Student: A phenylalanine sits on a loop of this E2 ubiquitin-conjugating enzyme, beside a helix, at the site chosen for a 72-residue minibinder.

The target is: MSITRRIAKECLQLKQNPPDNIRISFNDTDVFDIVGYVQGPVGTPYEAGFFKIKFNFTPDFPTTPPNCSMLTKIFHPNISKTGEICVSTLKKDWRPEYGIEHILVTIKCLLIYPGPDSALDEEAGKLLQENYQDYYNHAKMITSIHAKHRPIEFDSSPSQTENQPLSNAPIEPATKTETQTQKQPLKSKEANAKKKGLKRL

The starting binder is: SIFSGLPRRERRREMRRNRRRQLRNIPRDLKEFEGQKEAQLFALHLYLHFAKMAGDRRLIRAVRRYIREVAQ

Modelled complex:
Amino acid sequence: MSITRRIAKECLQLKQNPPDNIRISFNDTDVFDIVGYVQGPVGTPYEAGFFKIKFNFTPDFPTTPPNCSMLTKIFHPNISKTGEICVSTLKKDWRPEYGIEHILVTIKCLLIYPGPDSALDEEAGKLLQENYQDYYNHAKMITSIHAKHRPIEFDSSPSQTENQPLSNAPIEPATKTETQTQKQPLKSKEANAKKKGLKRL
Amino acid sequence: SIFSGLPRRERRREMRRNRRRQLRNIPRDLKEFEGQKEAQLFALHLYLHFAKMAGDRRLIRAVRRYIREVAQ
């Protein structure tokens, strides 16, 4: 299988059946762009945040991982102020059978379990180790300032939107404006409320 | 370019080898996505991305021809 076919299949499958809190955006225009989104996990200072990751594939994929950059500003020990992401699965523990979804899930897990021992952001790493409450408050503040912008890729909930999962179909030109689709009401928060029998379905 | 670290003669050889490989793969991938125009165009833009990284103007032009043919 060509690497091009593999990347195309991964992107299409992930768009069609995204895991919770993860979305992908890409286009089929001359300005090529593949972007993943991770919604901040509940119970972390990144909760309610939306984090944008840019993927740059090289011809060595999947033997080597793609280059990944966090485009959303974040206060996190393993993510540098310029968006570099440090995690072993993107380096020495990479395996060719991993892919875009695995990388995004890994980044989601990194938001849940920061690794203080290999900090790309020394201030964040030091604070995490020395004063967890200050780390938490600062990360939450940075999230509220820079990561609150909900991508439209989350407007059509995965799998439960009854067949409008492609409302954000990327084959259209990526004119920006945040891909302007309808902000249909949707379940941007049901992840937390649904268990309590509140009406938020 | 992804070949720029090679000696001059070897760089030209690797670029031709890459071009032949990509041009052989494109029809196979378009057939894999037969009936799925959007998938075909996305795959072709990925080929274009890699052709630009290779700095291969012949490959770039060939991929753009495929894009026009599929998009019509």

How do they meet?

Tutor: That residue is the target's Phe32. The binder's second helix covers it and the nonpolar surface nearby, while acidic side chains on the first helix meet target Arg5 and Lys9. All structures and binding effects here are predicted by computation, not measured. Each design mutates the template, meaning the best binder so far.

Student: What happens with binder Asp29 to Glu, Phe42 to Leu and Leu48 to Pro?

Tutor: Computed binding goes down sharply, and no reliable pose emerges. In the template, Asp29 bonds to target Ser2 and Arg5, Phe42 lies against target Ala8, Cys11 and Phe26, and Leu48 grazes target Asp30. Proline may disrupt the second helix, but this design cannot separate the three mutations.

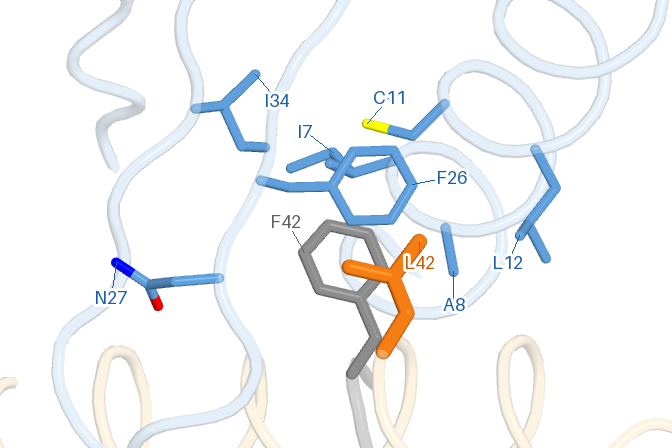
Binder Phe42 to Leu, with the old side chain gray, the new one orange, and target residues including Ala8, Cys11 and Phe26 blue. In every panel, a dashed line is a polar contact in that particular model; some don't hold up in repeat predictions, and the text doesn't count them.

Student: And His49 to Tyr?

Tutor: Computed binding holds steady, so the template stays. Either ring rests on target Phe32 and hydrogen-bonds to the backbone of target Phe57, which may explain the tie.

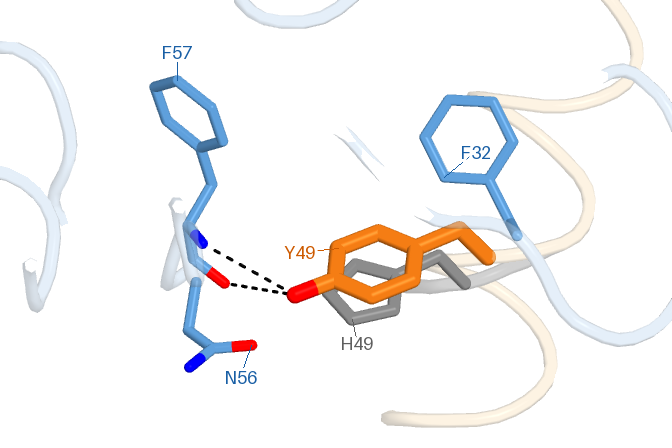
Binder His49 to Tyr beside target Phe32, Asn56 and Phe57.

Student: What about Arg64 to Leu, on the third helix?

Tutor: Computed binding goes down. Arg64 forms a salt bridge with target Asp30, which leucine cannot do. That loss is a likely cause, though the new pose is uncertain.

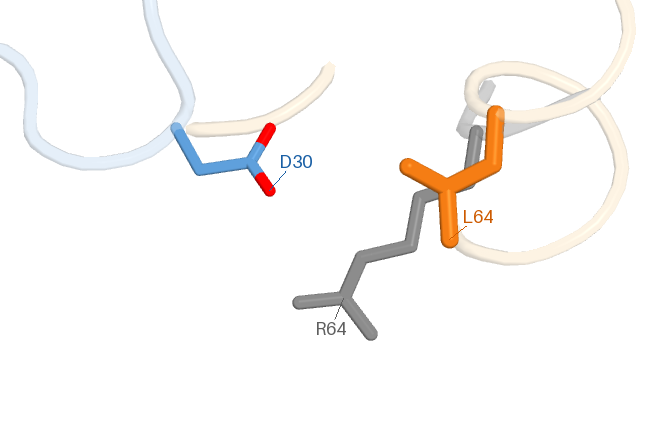
Binder Arg64 to Leu near target Asp30.

Student: How does Asp29 to Glu fare alone?

Tutor: It sends computed binding down. From the first helix, Asp29 hydrogen-bonds to target Ser2 and pairs with the charge of target Arg5. Glutamate is also acidic, so its extra length may be the trouble, but there is no dependable structure to check.

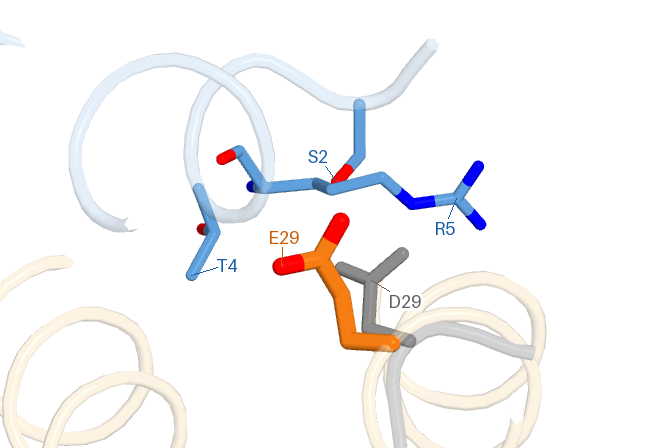
Binder Asp29 to Glu, overlaid on the template's pose, with target Ser2, Thr4 and Arg5.

Student: Suppose Ala39 to Leu, Phe50 to Leu and Met53 to Gln come together.

Tutor: Computed binding goes far down, leaving the binder's placement unclear. Phe50 normally covers target Ile3 and Phe57 through Pro59, Met53 meets target Thr58 and Pro59, and Ala39 brushes target Leu12. Lost nonpolar contact and crowding could both contribute.

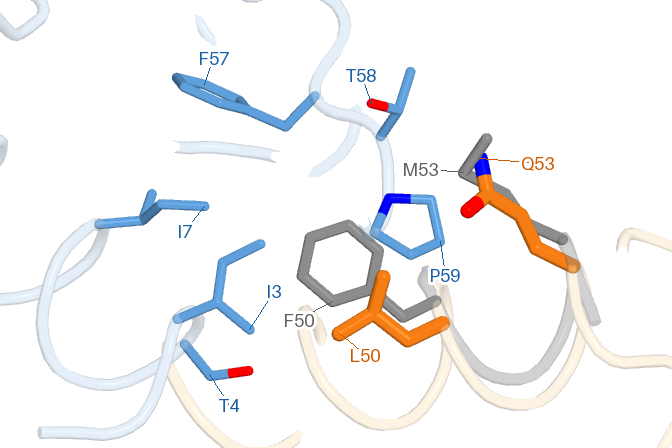
Binder Phe50 to Leu and Met53 to Gln, with target Ile3, Phe57, Thr58 and Pro59.

Student: What does Phe42 to Leu do by itself?

Tutor: Computed binding goes up sharply, and this becomes the template. Leucine keeps target Ala8 and Phe26, trading Cys11, Phe32 and Ile34 for Leu12. Elsewhere, binder Glu38 reaches target Leu12, Leu46 reaches target Ala8, and His49 hydrogen-bonds to target Asn56. Perhaps the smaller side chain lets the whole helix settle. Its benefit is hidden in the earlier triple mutant.

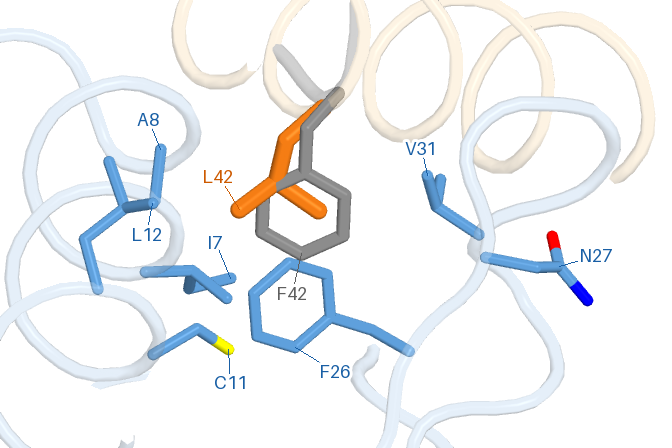
Binder Phe42 to Leu among target Ala8, Cys11, Leu12 and Phe26.

Student: And Leu46 to Val, one turn along?

Tutor: Down goes computed binding, by a lot. Both side chains touch target Thr4 and Ile7, but valine exchanges target Ala8 for Phe32, and the bond from His49 to target Asn56 disappears. Valine is shorter and less suited to helices, so it probably fills this spot poorly.

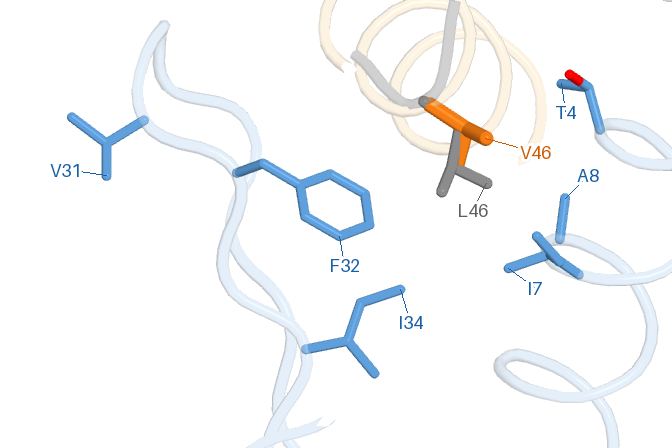
Binder Leu46 to Val with target Thr4, Ile7, Ala8 and Phe32.

Student: What comes of Ala39 to Leu, Leu42 to Glu and Tyr47 to Met?

Tutor: Computed binding goes down steeply, without a trustworthy pose. Glutamate would put a charge where Leu42 meets the target's nonpolar Ala8, Leu12 and Phe26. That seems costly, although the other mutations, beside target Leu12 and Thr4, may matter too.

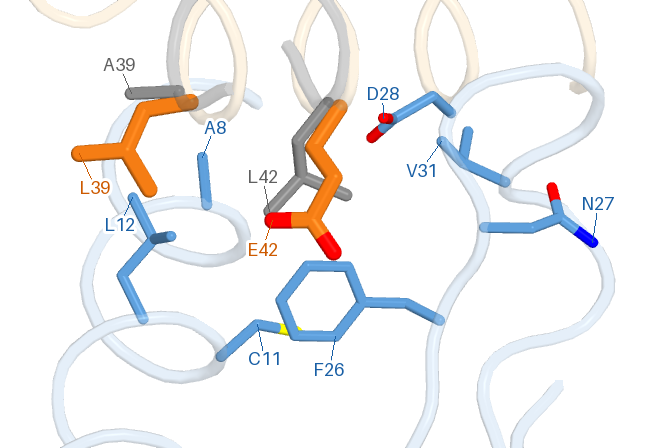
Binder Leu42 to Glu and Ala39 to Leu, overlaid on the template's pose, near target Ala8, Leu12 and Phe26.

Student: How about Glu32 to Gln, Leu46 to Val and Tyr47 to Arg?

Tutor: This design takes computed binding far down, and its pose is unresolved. Glutamine cannot keep binder Glu32's salt bridges to target Arg5 and Lys9, and arginine replaces a ring resting on target Thr4. Still, the valine is damaging even alone.

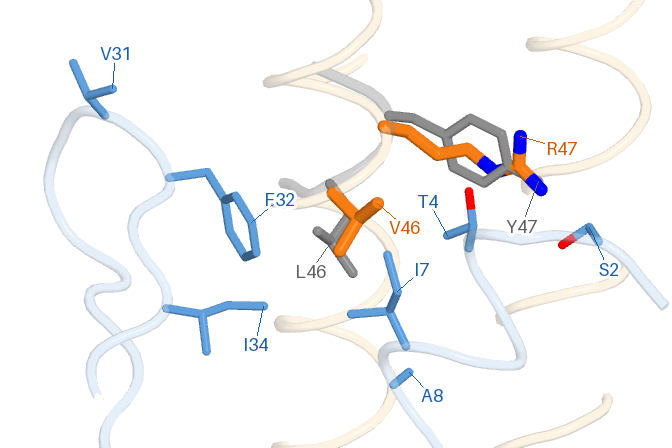
Binder Leu46 to Val and Tyr47 to Arg, with target Ser2, Thr4, Ile7 and Phe32.

Student: And Ile2, Glu38 and His45, each to Asn?

Tutor: Computed binding again goes down heavily. Binder position 2 lets go of target Pro59, and position 38 loses target Leu12 and the salt bridge to Lys15. Asn45 retains the hydrogen bonds to the backbone of target Asp28 and Thr29, so the other two mutations look more suspect.

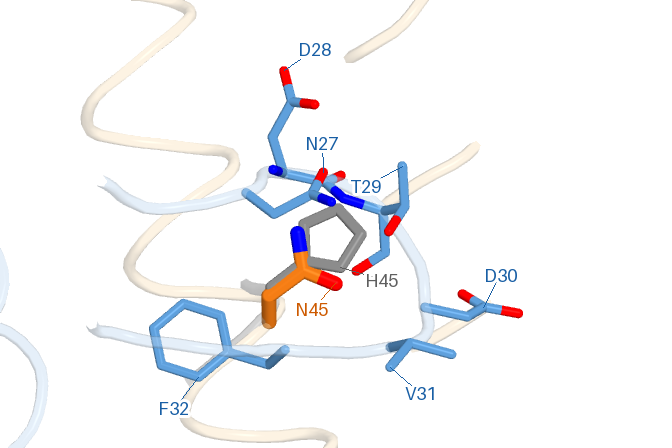
Binder His45 to Asn beside target Asp28, Thr29 and Phe32.

Student: What about Gln36 to Asn, His45 to Asn and His49 to Tyr?

Tutor: Computed binding goes up, and all three enter the template. Asn45 gives up histidine's backbone bonds and lies against target Asp28 and Phe32. Tyr49 loses the bond to target Asn56 but adds packing against Phe57. Binder residue 36, in a loop, has no lasting contact either way. A better fit around target Phe32 is plausible, but no single mutation can take the credit.

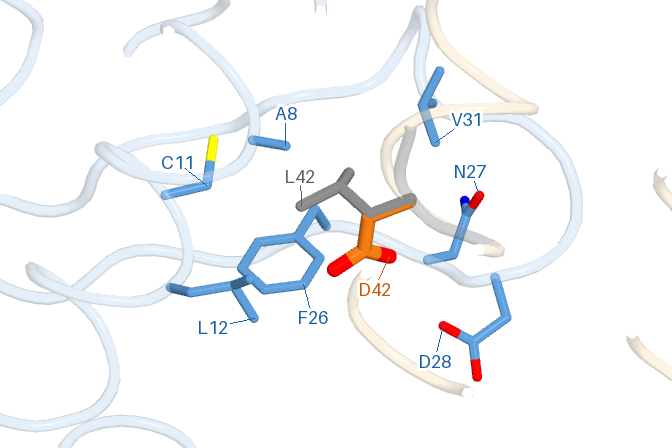
Binder Leu42 to Asp, overlaid on the template's pose, near target Ala8, Leu12 and Phe26.

Student: Step back to the template just before those three mutations. What do Asp29 to Gln, Leu42 to Asp and Met53 to Trp do to it?

Tutor: Computed binding goes far down, with no convincing pose, so none is kept. The design removes the charge facing target Arg5, puts an acid by target Ala8, Leu12 and Phe26, and adds bulk by target Pro59. Any of these might hurt. The design with Asn36, Asn45 and Tyr49 is the one carried forward.

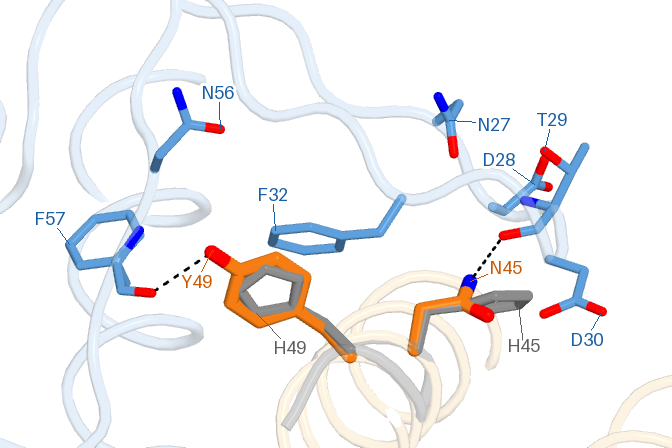
Binder His45 to Asn and His49 to Tyr, with target Asp28, Phe32, Asn56 and Phe57.

Student: On that template, what does Ala39 to Gly do?

Tutor: It moves computed binding up, giving a new template. Alanine presses against target Leu12, whereas glycine only skims it. Removing the methyl might ease a tight fit, but the contacts do not explain the gain.

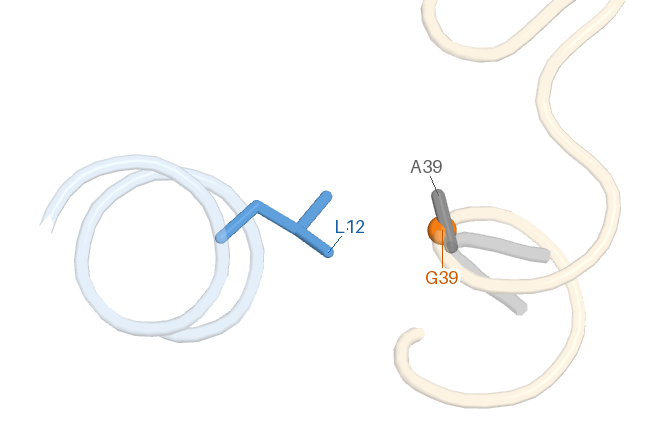
Binder Ala39 to Gly beside target Leu12.

Student: And Tyr47 to Arg alone?

Tutor: Computed binding is about level, so tyrosine stays. Arginine keeps target Thr4 and bonds to Ser2, but brings its charge near target Arg5. Meanwhile binder Asp29 loses its bond to target Ser2, and binder Glu32 its salt bridge to Arg5. Gains and losses seem to cancel.

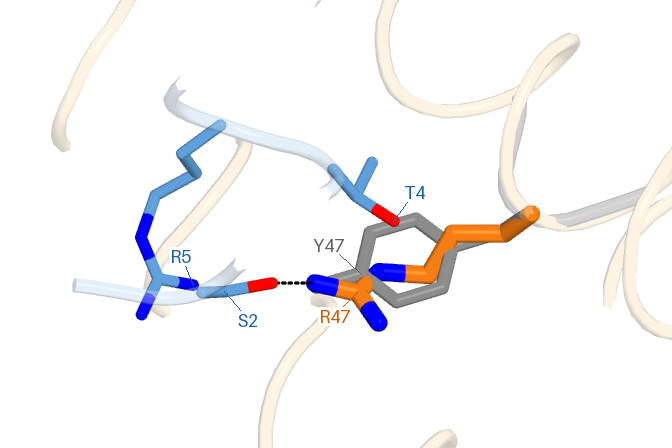
Binder Tyr47 to Arg with target Ser2, Thr4 and Arg5.

Student: What follows from Ala43 to Leu?

Tutor: Computed binding hardly moves, and the template stands. Alanine scarcely reaches target Thr4 and Ala8, while leucine contacts both, plus Arg5. However, Leu42 loses target Cys11 and Tyr49 loses target Phe32, possibly offsetting that.

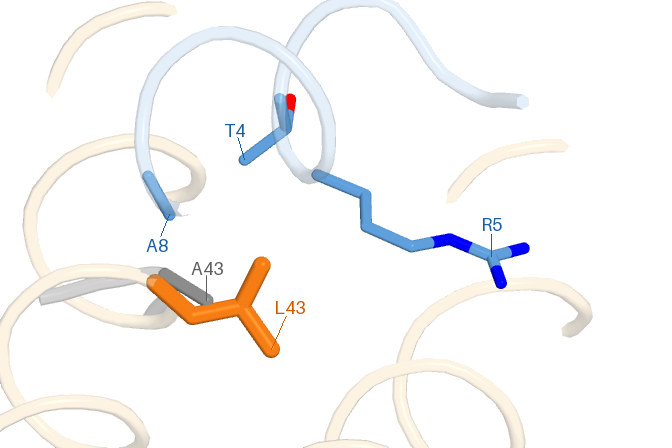
Binder Ala43 to Leu against target Thr4, Arg5 and Ala8.

Student: And Glu34 to Lys?

Tutor: Computed binding is essentially unchanged, so the mutation is dropped. Neither side chain at this binder loop position stays in touch with the target, probably why reversing the charge matters little.

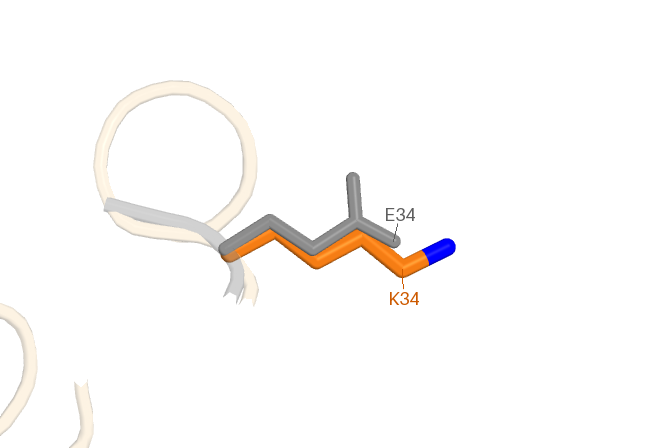
Binder Glu34 to Lys, with no target residue close enough to show.

Student: Which design is best overall?

Tutor: The one carrying Gln36 to Asn, Ala39 to Gly, Phe42 to Leu, His45 to Asn and His49 to Tyr. Its computed binding is far above the start's, and its interface is confidently predicted.

Its sequence is: SIFSGLPRRERRREMRRNRRRQLRNIPRDLKEFEGNKEGQLLALNLYLYFAKMAGDRRLIRAVRRYIREVAQ

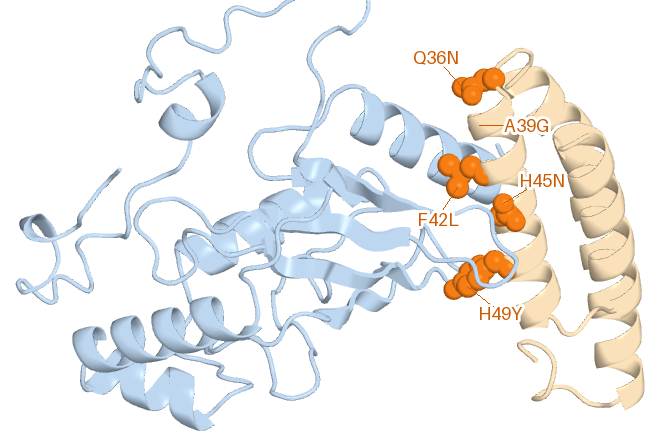
The final complex, with the target pale blue, the binder pale orange and the mutated side chains as orange spheres.

Student: So what does this target want from a binder?

Tutor: The predictions favor a nonpolar helix face with carefully sized side chains: Leu42 against target Ala8, Leu12 and Phe26, Leu46 against target Thr4 and Ile7, and tiny Gly39 by target Leu12. Asn45 and Tyr49 flank target Phe32, and Phe50 covers target Ile3 and Pro59, though support for these three comes from combined mutations.

Around that face, they favor complementary charges: short Asp29 for target Arg5, Arg64 for target Asp30 and, less certainly, Glu32 for target Arg5 and Lys9 and Glu38 for target Lys15. They disfavor phenylalanine at binder position 42, valine at 46, glutamate at 29 and leucine at 64, and probably also acids at 42 or proline within the second helix.